Interviewer: The target is the cytochrome c biogenesis protein CcmG from Candidatus Symbiobacter mobilis, possibly one domain of it, and the binder is a nanobody. Residues are numbered sequentially along each chain, not by an antibody scheme.

Target sequence: MTATAWQSAGQSAAVWRSEDMLGKVWVLHAWASWCAACRQDHDWLMWTLHRESDRPTGLSIIGLDYKDPQGALWLQRAGNPYDVVVTDPTGAMGLQWGLTALPETFVIDASGTIRHHQSGPLTQEIWQNTLLPLIHTLMHSRTGAFTQ

Starting nanobody sequence: DVQLVESGGGLVQAGGSLRLSCAASGFTFSDNAMYWGRQAPGKGREWVSGINADGDSTAYASSVKGRFTISRDNAKNTLYLQMNNLKPEDTALYYCVKIELIPTFSPHYLNNKQYWGQGTQVTVSS

Both the structures and the verdicts on binding are computed estimates of interface quality, and no experiment stands behind them. The first swap is S57K, in CDR2. What happens when that serine becomes a lysine?

Designer: The modelled interface improves, so S57K becomes the parent. In the starting design, S57 makes a hydrogen bond to the target's W47. K57 instead forms a salt bridge with the target's D43 and lies against W47, and the binder's N52 now touches W47 too. The likely reason is charge: a positive side chain suits a spot beside an aspartate.

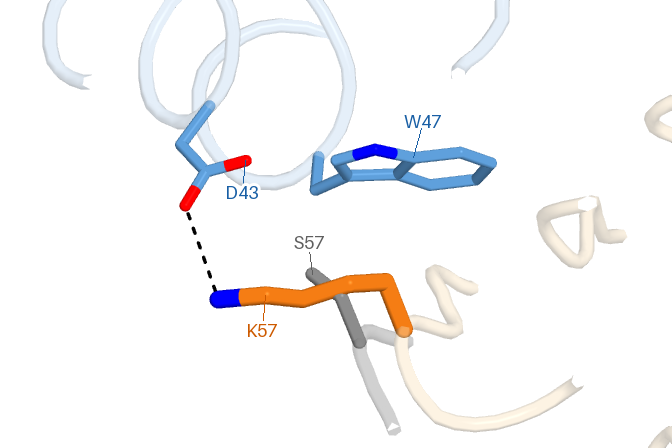
S57K in CDR2, with the old side chain gray, the new one orange and the target's D43 and W47 blue. Each close-up shows one of several predicted models, with close polar atoms joined by dashes; the description keeps to bonds found in a majority of the models.

Interviewer: The next variant puts an aromatic at the same position and alters the end of CDR3: K57W/Q114V. How does it compare with the parent?

Designer: It ranks worse, and the parent stays. W57 still lies against the target's D43 and W47, but tryptophan has no charge, so the salt bridge with D43 is gone. N52 also loses its contact with W47. At the other site, Q114 only grazes the target's first helix in the parent, and V114 has no lasting contact. Losing the charge pair is a plausible cause, though the two swaps come together and can't be separated.

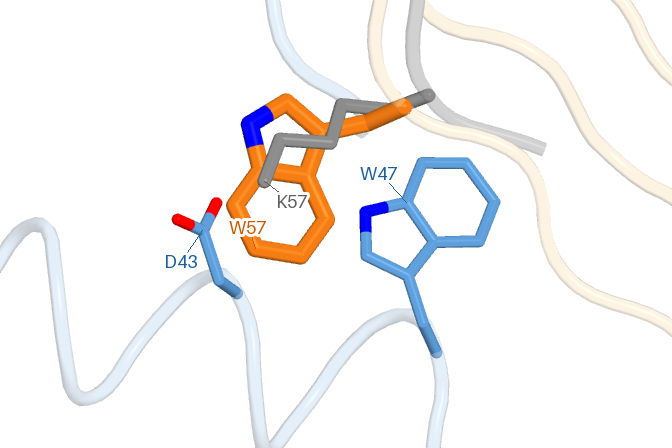
K57W in CDR2, shown with the target's D43 and W47.

Interviewer: A33W/N112Y comes next, one swap in CDR1 and one in CDR3, both to large aromatics. What do they do?

Designer: Together they are predicted to impair binding badly, and the parent is kept. A33 sits in CDR1, where its backbone pairs with the backbone of the target's Q76. The side chain of N112 hydrogen-bonds to the target's N80 and to the backbone of Y82 and D83. For the variant, the model can't place either new residue with confidence, so there are no new contacts to read. Both swaps add a lot of bulk where a small residue sits in the parent, which may be the trouble, but nothing here says which one matters more.

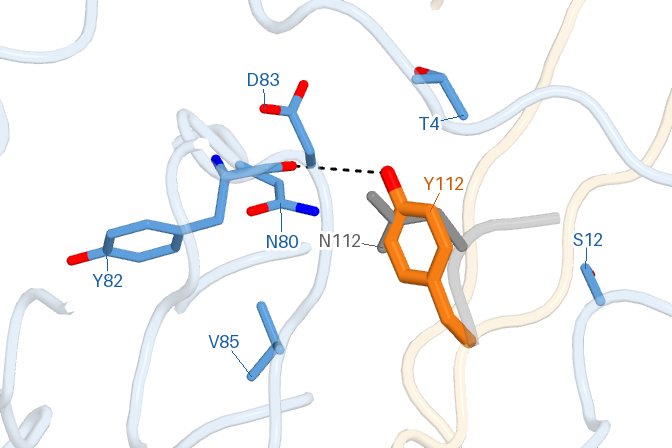
N112Y in CDR3, shown with the target's T4, S12, N80, Y82, D83 and V85.

Interviewer: N32Y is also in CDR1, next door to A33. Does a tyrosine change the picture there?

Designer: Hardly: it scores level with the parent, which stays in place. N32 rests against the target's Q76. Y32 does the same and adds a hydrogen bond to Q76, while the binder's K65 picks up a hydrogen bond to the backbone of the target's R51. On paper that is a gain in contacts, yet the ranking doesn't move, and the contacts don't explain why.

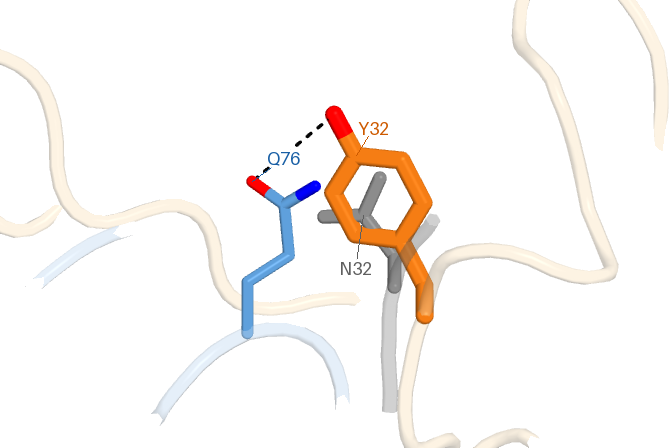
N32Y in CDR1, shown with the target's Q76.

Interviewer: Now K57I/H108Q, which returns to CDR2 and also changes the middle of CDR3. Where does it land?

Designer: Far below the parent, which is retained. K57 gives up its salt bridge with the target's D43 and its contact with W47, and I57 merely skims D43. In CDR3, H108 pairs backbone to backbone with the target's T87 and lies against M93. Q108 keeps neither contact firmly, P107 loses its backbone hydrogen bond to T87, and the whole binding pose moves. An uncharged isoleucine can't pair with D43, which probably contributes, but the two swaps share the blame.

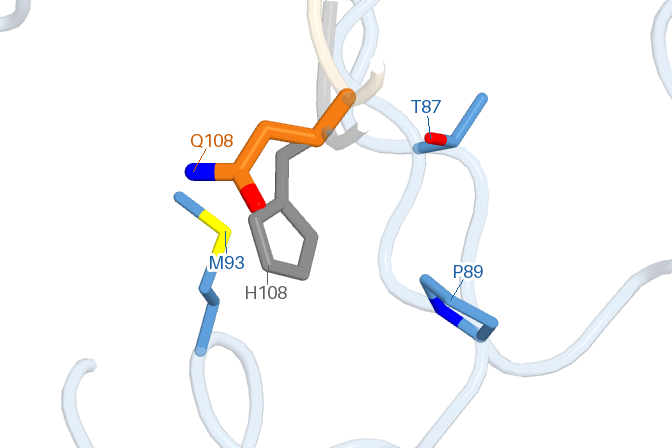
H108Q in CDR3, shown with the target's T87, P89 and M93.

Interviewer: H108N tests that CDR3 position by itself, with K57 in place. What does asparagine do?

Designer: The ranking is about the same, so the parent doesn't change. N108 keeps the backbone pairing with the target's T87 but loses the histidine's contact with M93, and the pose shifts somewhat. Since the backbone bond doesn't depend on the side chain's chemistry, its survival may be why the smaller residue is tolerated.

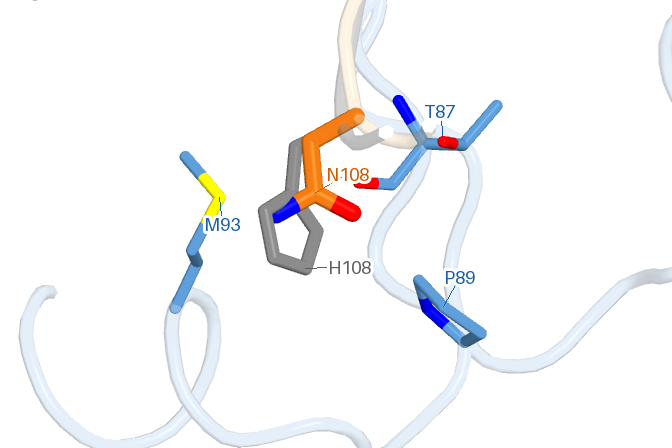
H108N in CDR3, shown with the target's T87, P89 and M93.

Interviewer: And H108D, which puts a negative charge at the same place?

Designer: Again there is no real difference in predicted binding, and the parent stands. D108 holds both of the histidine's contacts, the backbone pairing with the target's T87 and the touch against M93. With the contacts unchanged, a level result is what one would expect. Position 108 seems fairly relaxed about its side chain as long as the backbone stays paired.

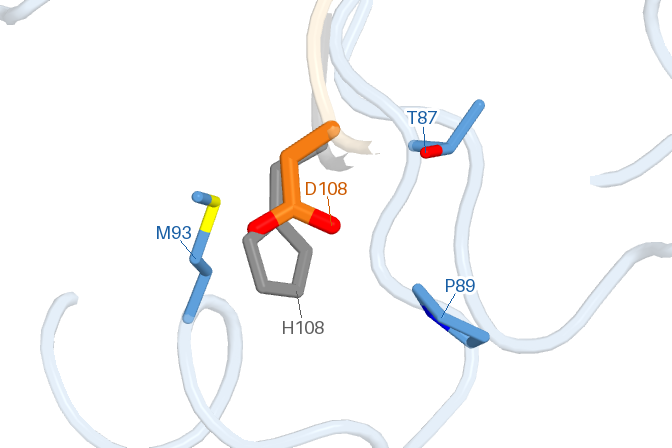
H108D in CDR3, shown with the target's T87, P89 and M93.

Interviewer: H108N comes back with a partner in H108N/Q114Y, so a tyrosine now sits near the end of CDR3. How does the pair do?

Designer: It ranks better than the parent and replaces it, so N108 and Y114 are both carried forward. N108 keeps its backbone pairing with the target's T87, while M93 is no longer touched and P107 loses its backbone hydrogen bond to T87. Y114 shows no lasting contact in this model, so the listed contacts don't account for the gain. H108N alone is neutral, which points towards Y114, or towards the two acting together.

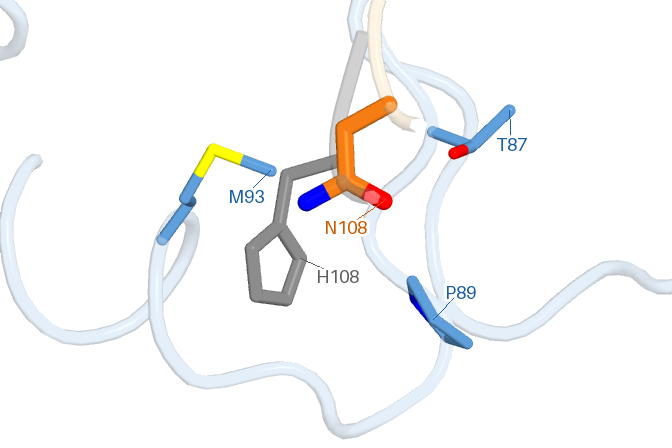
H108N in CDR3, from the H108N/Q114Y variant, shown with the target's T87, P89 and M93.

Interviewer: Back to CDR2 with A53L, a small residue exchanged for a larger greasy one. What follows?

Designer: The modelled interface deteriorates, and the parent remains. L53 keeps what A53 has, a backbone pairing with the target's R77 and contact with its side chain. The damage shows around it: D54 loses its salt bridge with R77, S30 loses its backbone hydrogen bond to R77, and N52 no longer touches the target's A78. Leucine's extra bulk probably disturbs these neighbours.

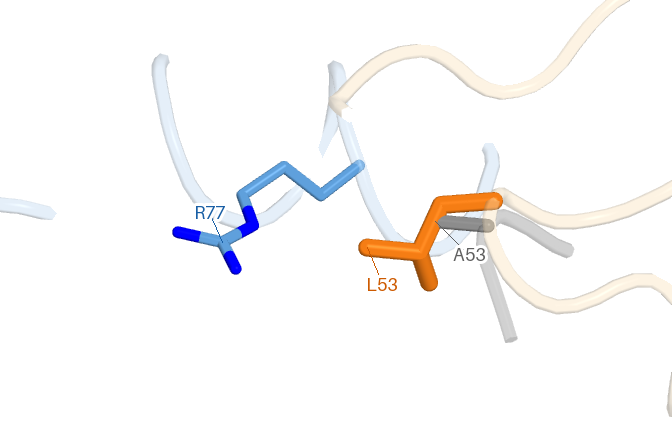
A53L in CDR2, shown with the target's R77.

Interviewer: L101I is a subtler swap in CDR3, since the two side chains have the same size. Does the shape matter?

Designer: It appears to: the variant scores below the parent, which is kept. L101 sits among the target's A72, L75 and V85. I101 still meets A72 and L75 but loses V85, and a new hydrogen bond between the binder's S62 and the target's E52 doesn't make up for it. Isoleucine branches closer to the backbone, so it may fill this greasy spot less well.

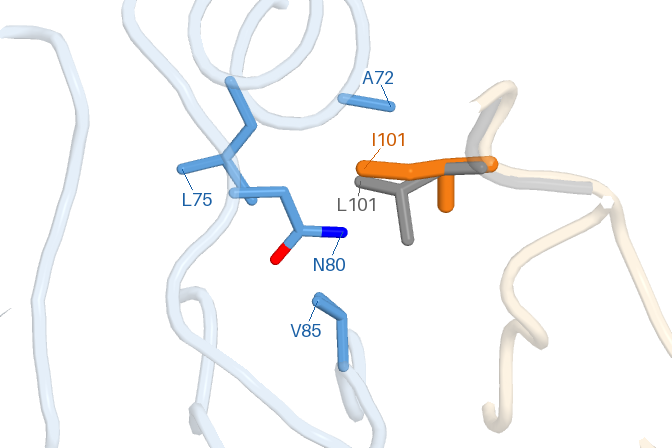
L101I in CDR3, shown with the target's A72, L75, N80 and V85.

Interviewer: F105L trades an aromatic for a smaller greasy residue, also in CDR3. What is the effect?

Designer: No clear change in rank, so the parent holds. F105 lies against the target's V15, and L105 does the same. Both side chains are hydrophobic, and contact with a valine probably doesn't require a ring.

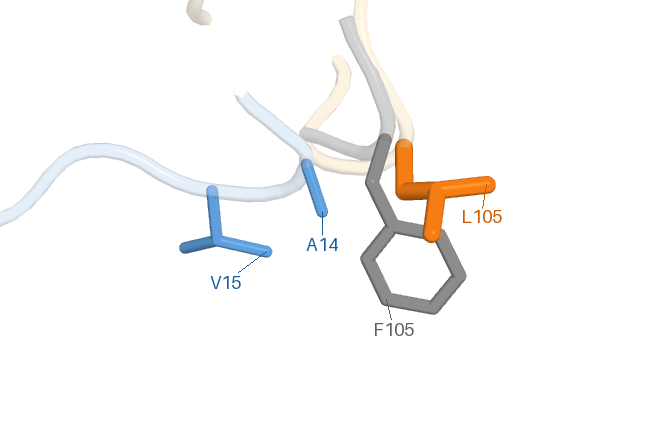
F105L in CDR3, shown with the target's A14 and V15.

Interviewer: N52I/K57Y changes two CDR2 positions at once, and takes the lysine away again. How does it fare?

Designer: It is predicted to bind less well, and the parent stays. N52 touches the target's W47 and A78, whereas I52 reaches just A78. Y57 lies against D43 and W47 but has no charge to pair with D43, and D54 loses its salt bridge with the target's R77. Fewer charge pairs may well explain the drop, though the share of each swap is unknown.

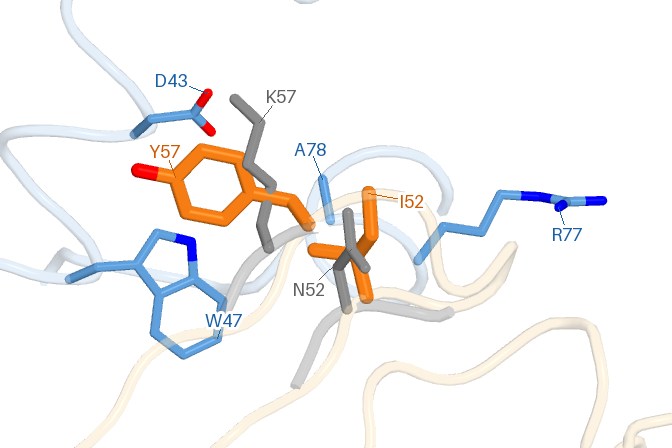
N52I and K57Y in CDR2, shown with the target's D43, W47, R77 and A78.

Interviewer: L110F goes further along CDR3 and enlarges a greasy side chain. Is bigger better here?

Designer: Not by this prediction: it ranks worse, and L110 stays in the parent. The leucine pairs by its backbone with the target's V85 and lies against V85 and T87. F110 keeps all of that and adds A72, and N108 gains a backbone hydrogen bond to T87. The contact list looks richer, so it doesn't explain the loss.

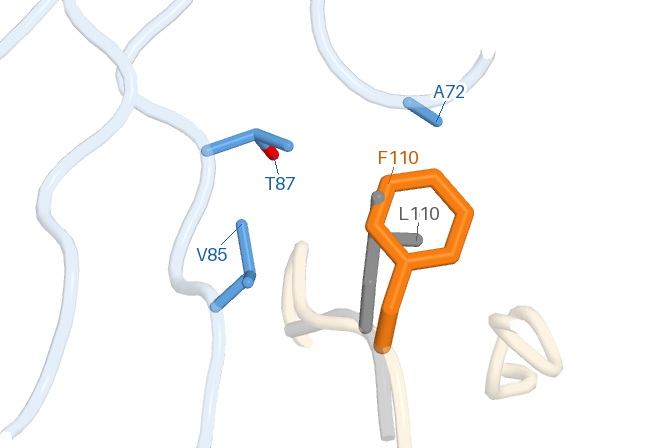
L110F in CDR3, shown with the target's A72, V85 and T87.

Interviewer: Next door, Y109V removes a tyrosine. What takes its place?

Designer: A different contact with a level outcome, so the parent is unchanged. Y109 lies against the target's V86, while V109 rests on W16. N108 gains a backbone hydrogen bond to T87, and Y114 now touches the target's G10. One greasy contact is traded for another, which may be why the ranking barely moves.

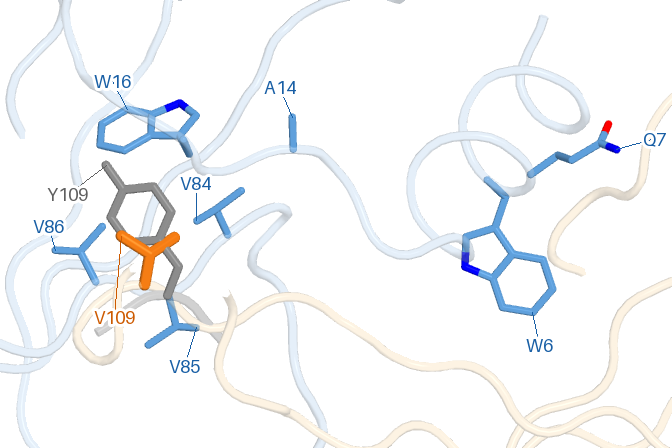
Y109V in CDR3, shown with the target's W6, Q7, A14, W16, V84, V85 and V86.

Interviewer: Y109I/N111V tries a slightly larger greasy residue at 109 and adds a valine at 111. Does that differ?

Designer: It does: the variant scores above the parent and takes over, carrying I109 and V111 forward. Like the valine before it, I109 leaves V86 for the target's W16, and N108 again gains a backbone hydrogen bond to T87. V111 brushes S12 and V84, where N111 grazes V84 alone. More hydrophobic surface facing W16 and V84 is a reasonable guess at the cause, but the two swaps aren't tested apart.

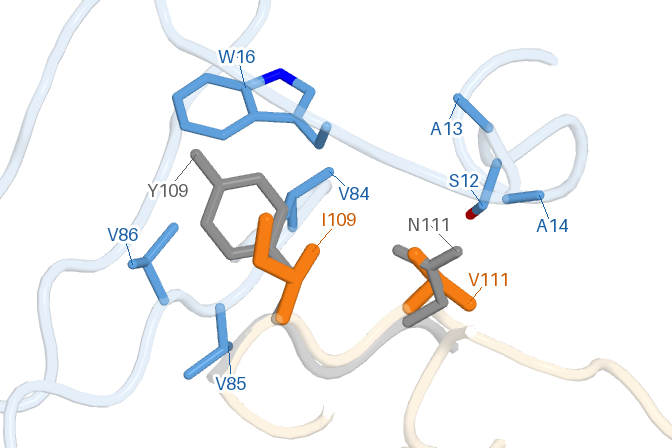
Y109I and N111V in CDR3, shown with the target's S12, A13, A14, W16, V84, V85 and V86.

Interviewer: And S106G, which strips a side chain from CDR3?

Designer: It comes out about even, and the parent keeps its serine. S106 has a faint contact with the target's V15, and G106 has none. Elsewhere, N108 gains a hydrogen bond to T87, while the binder's E46 comes near the target's E52, a pair of like charges. So little rests on S106 that losing its side chain probably costs little.

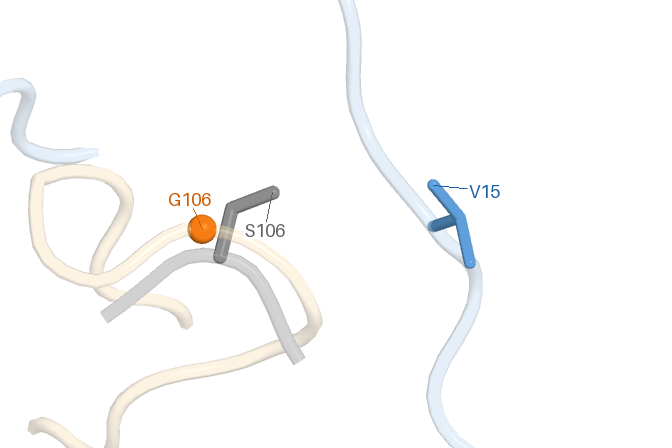
S106G in CDR3, shown with the target's V15.

Interviewer: Which design stands at the end?

Designer: The parent with S57K, H108N, Y109I, N111V and Q114Y is the best overall, and it is predicted to rank far above the start. In its model, Y114 does settle against the target's W6 and A9.

Final nanobody sequence: DVQLVESGGGLVQAGGSLRLSCAASGFTFSDNAMYWGRQAPGKGREWVSGINADGDKTAYASSVKGRFTISRDNAKNTLYLQMNNLKPEDTALYYCVKIELIPTFSPNILVNKYYWGQGTQVTVSS

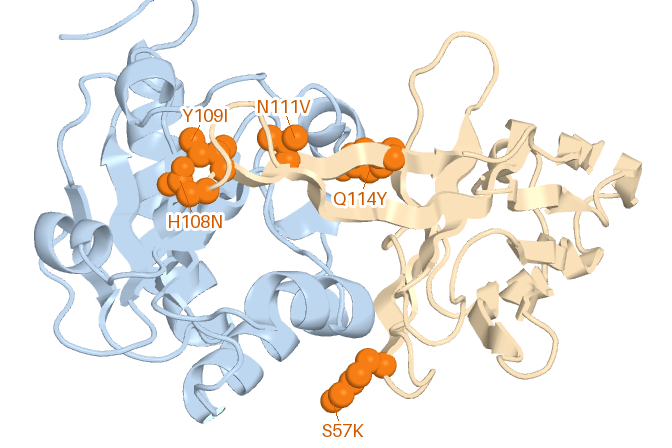
The whole final complex, with the target pale blue, the binder pale orange and the side chains that differ from the start as orange spheres.

Interviewer: So what does this target want from a binder?

Designer: In CDR2, the predictions favor a positive side chain at 57, facing the target's D43. Every uncharged replacement for K57 ranks worse, though always alongside another swap. Position 53 should stay small, so that D54 can keep its salt bridge with R77. D31 in CDR1 pairs with R77 as well, but is never varied.

In CDR3, leucine is favored at 101 and 110, against the greasy patch around A72, L75 and V85; isoleucine at 101 and phenylalanine at 110 both rank worse. Position 108 accepts asparagine or aspartate while its backbone stays paired with T87. Hydrophobic residues at 109 and 111 and a tyrosine at 114 look helpful, with the doubt that each arrived in a pair. Positions 32, 105 and 106 tolerate the swaps tried.

What to avoid is losing the charge at 57 or adding bulk at 53. Large aromatics at 33 and 112 are also a poor bet, though they are tested only together. And a longer contact list is no guarantee: N32Y and L110F both gain contacts without ranking better.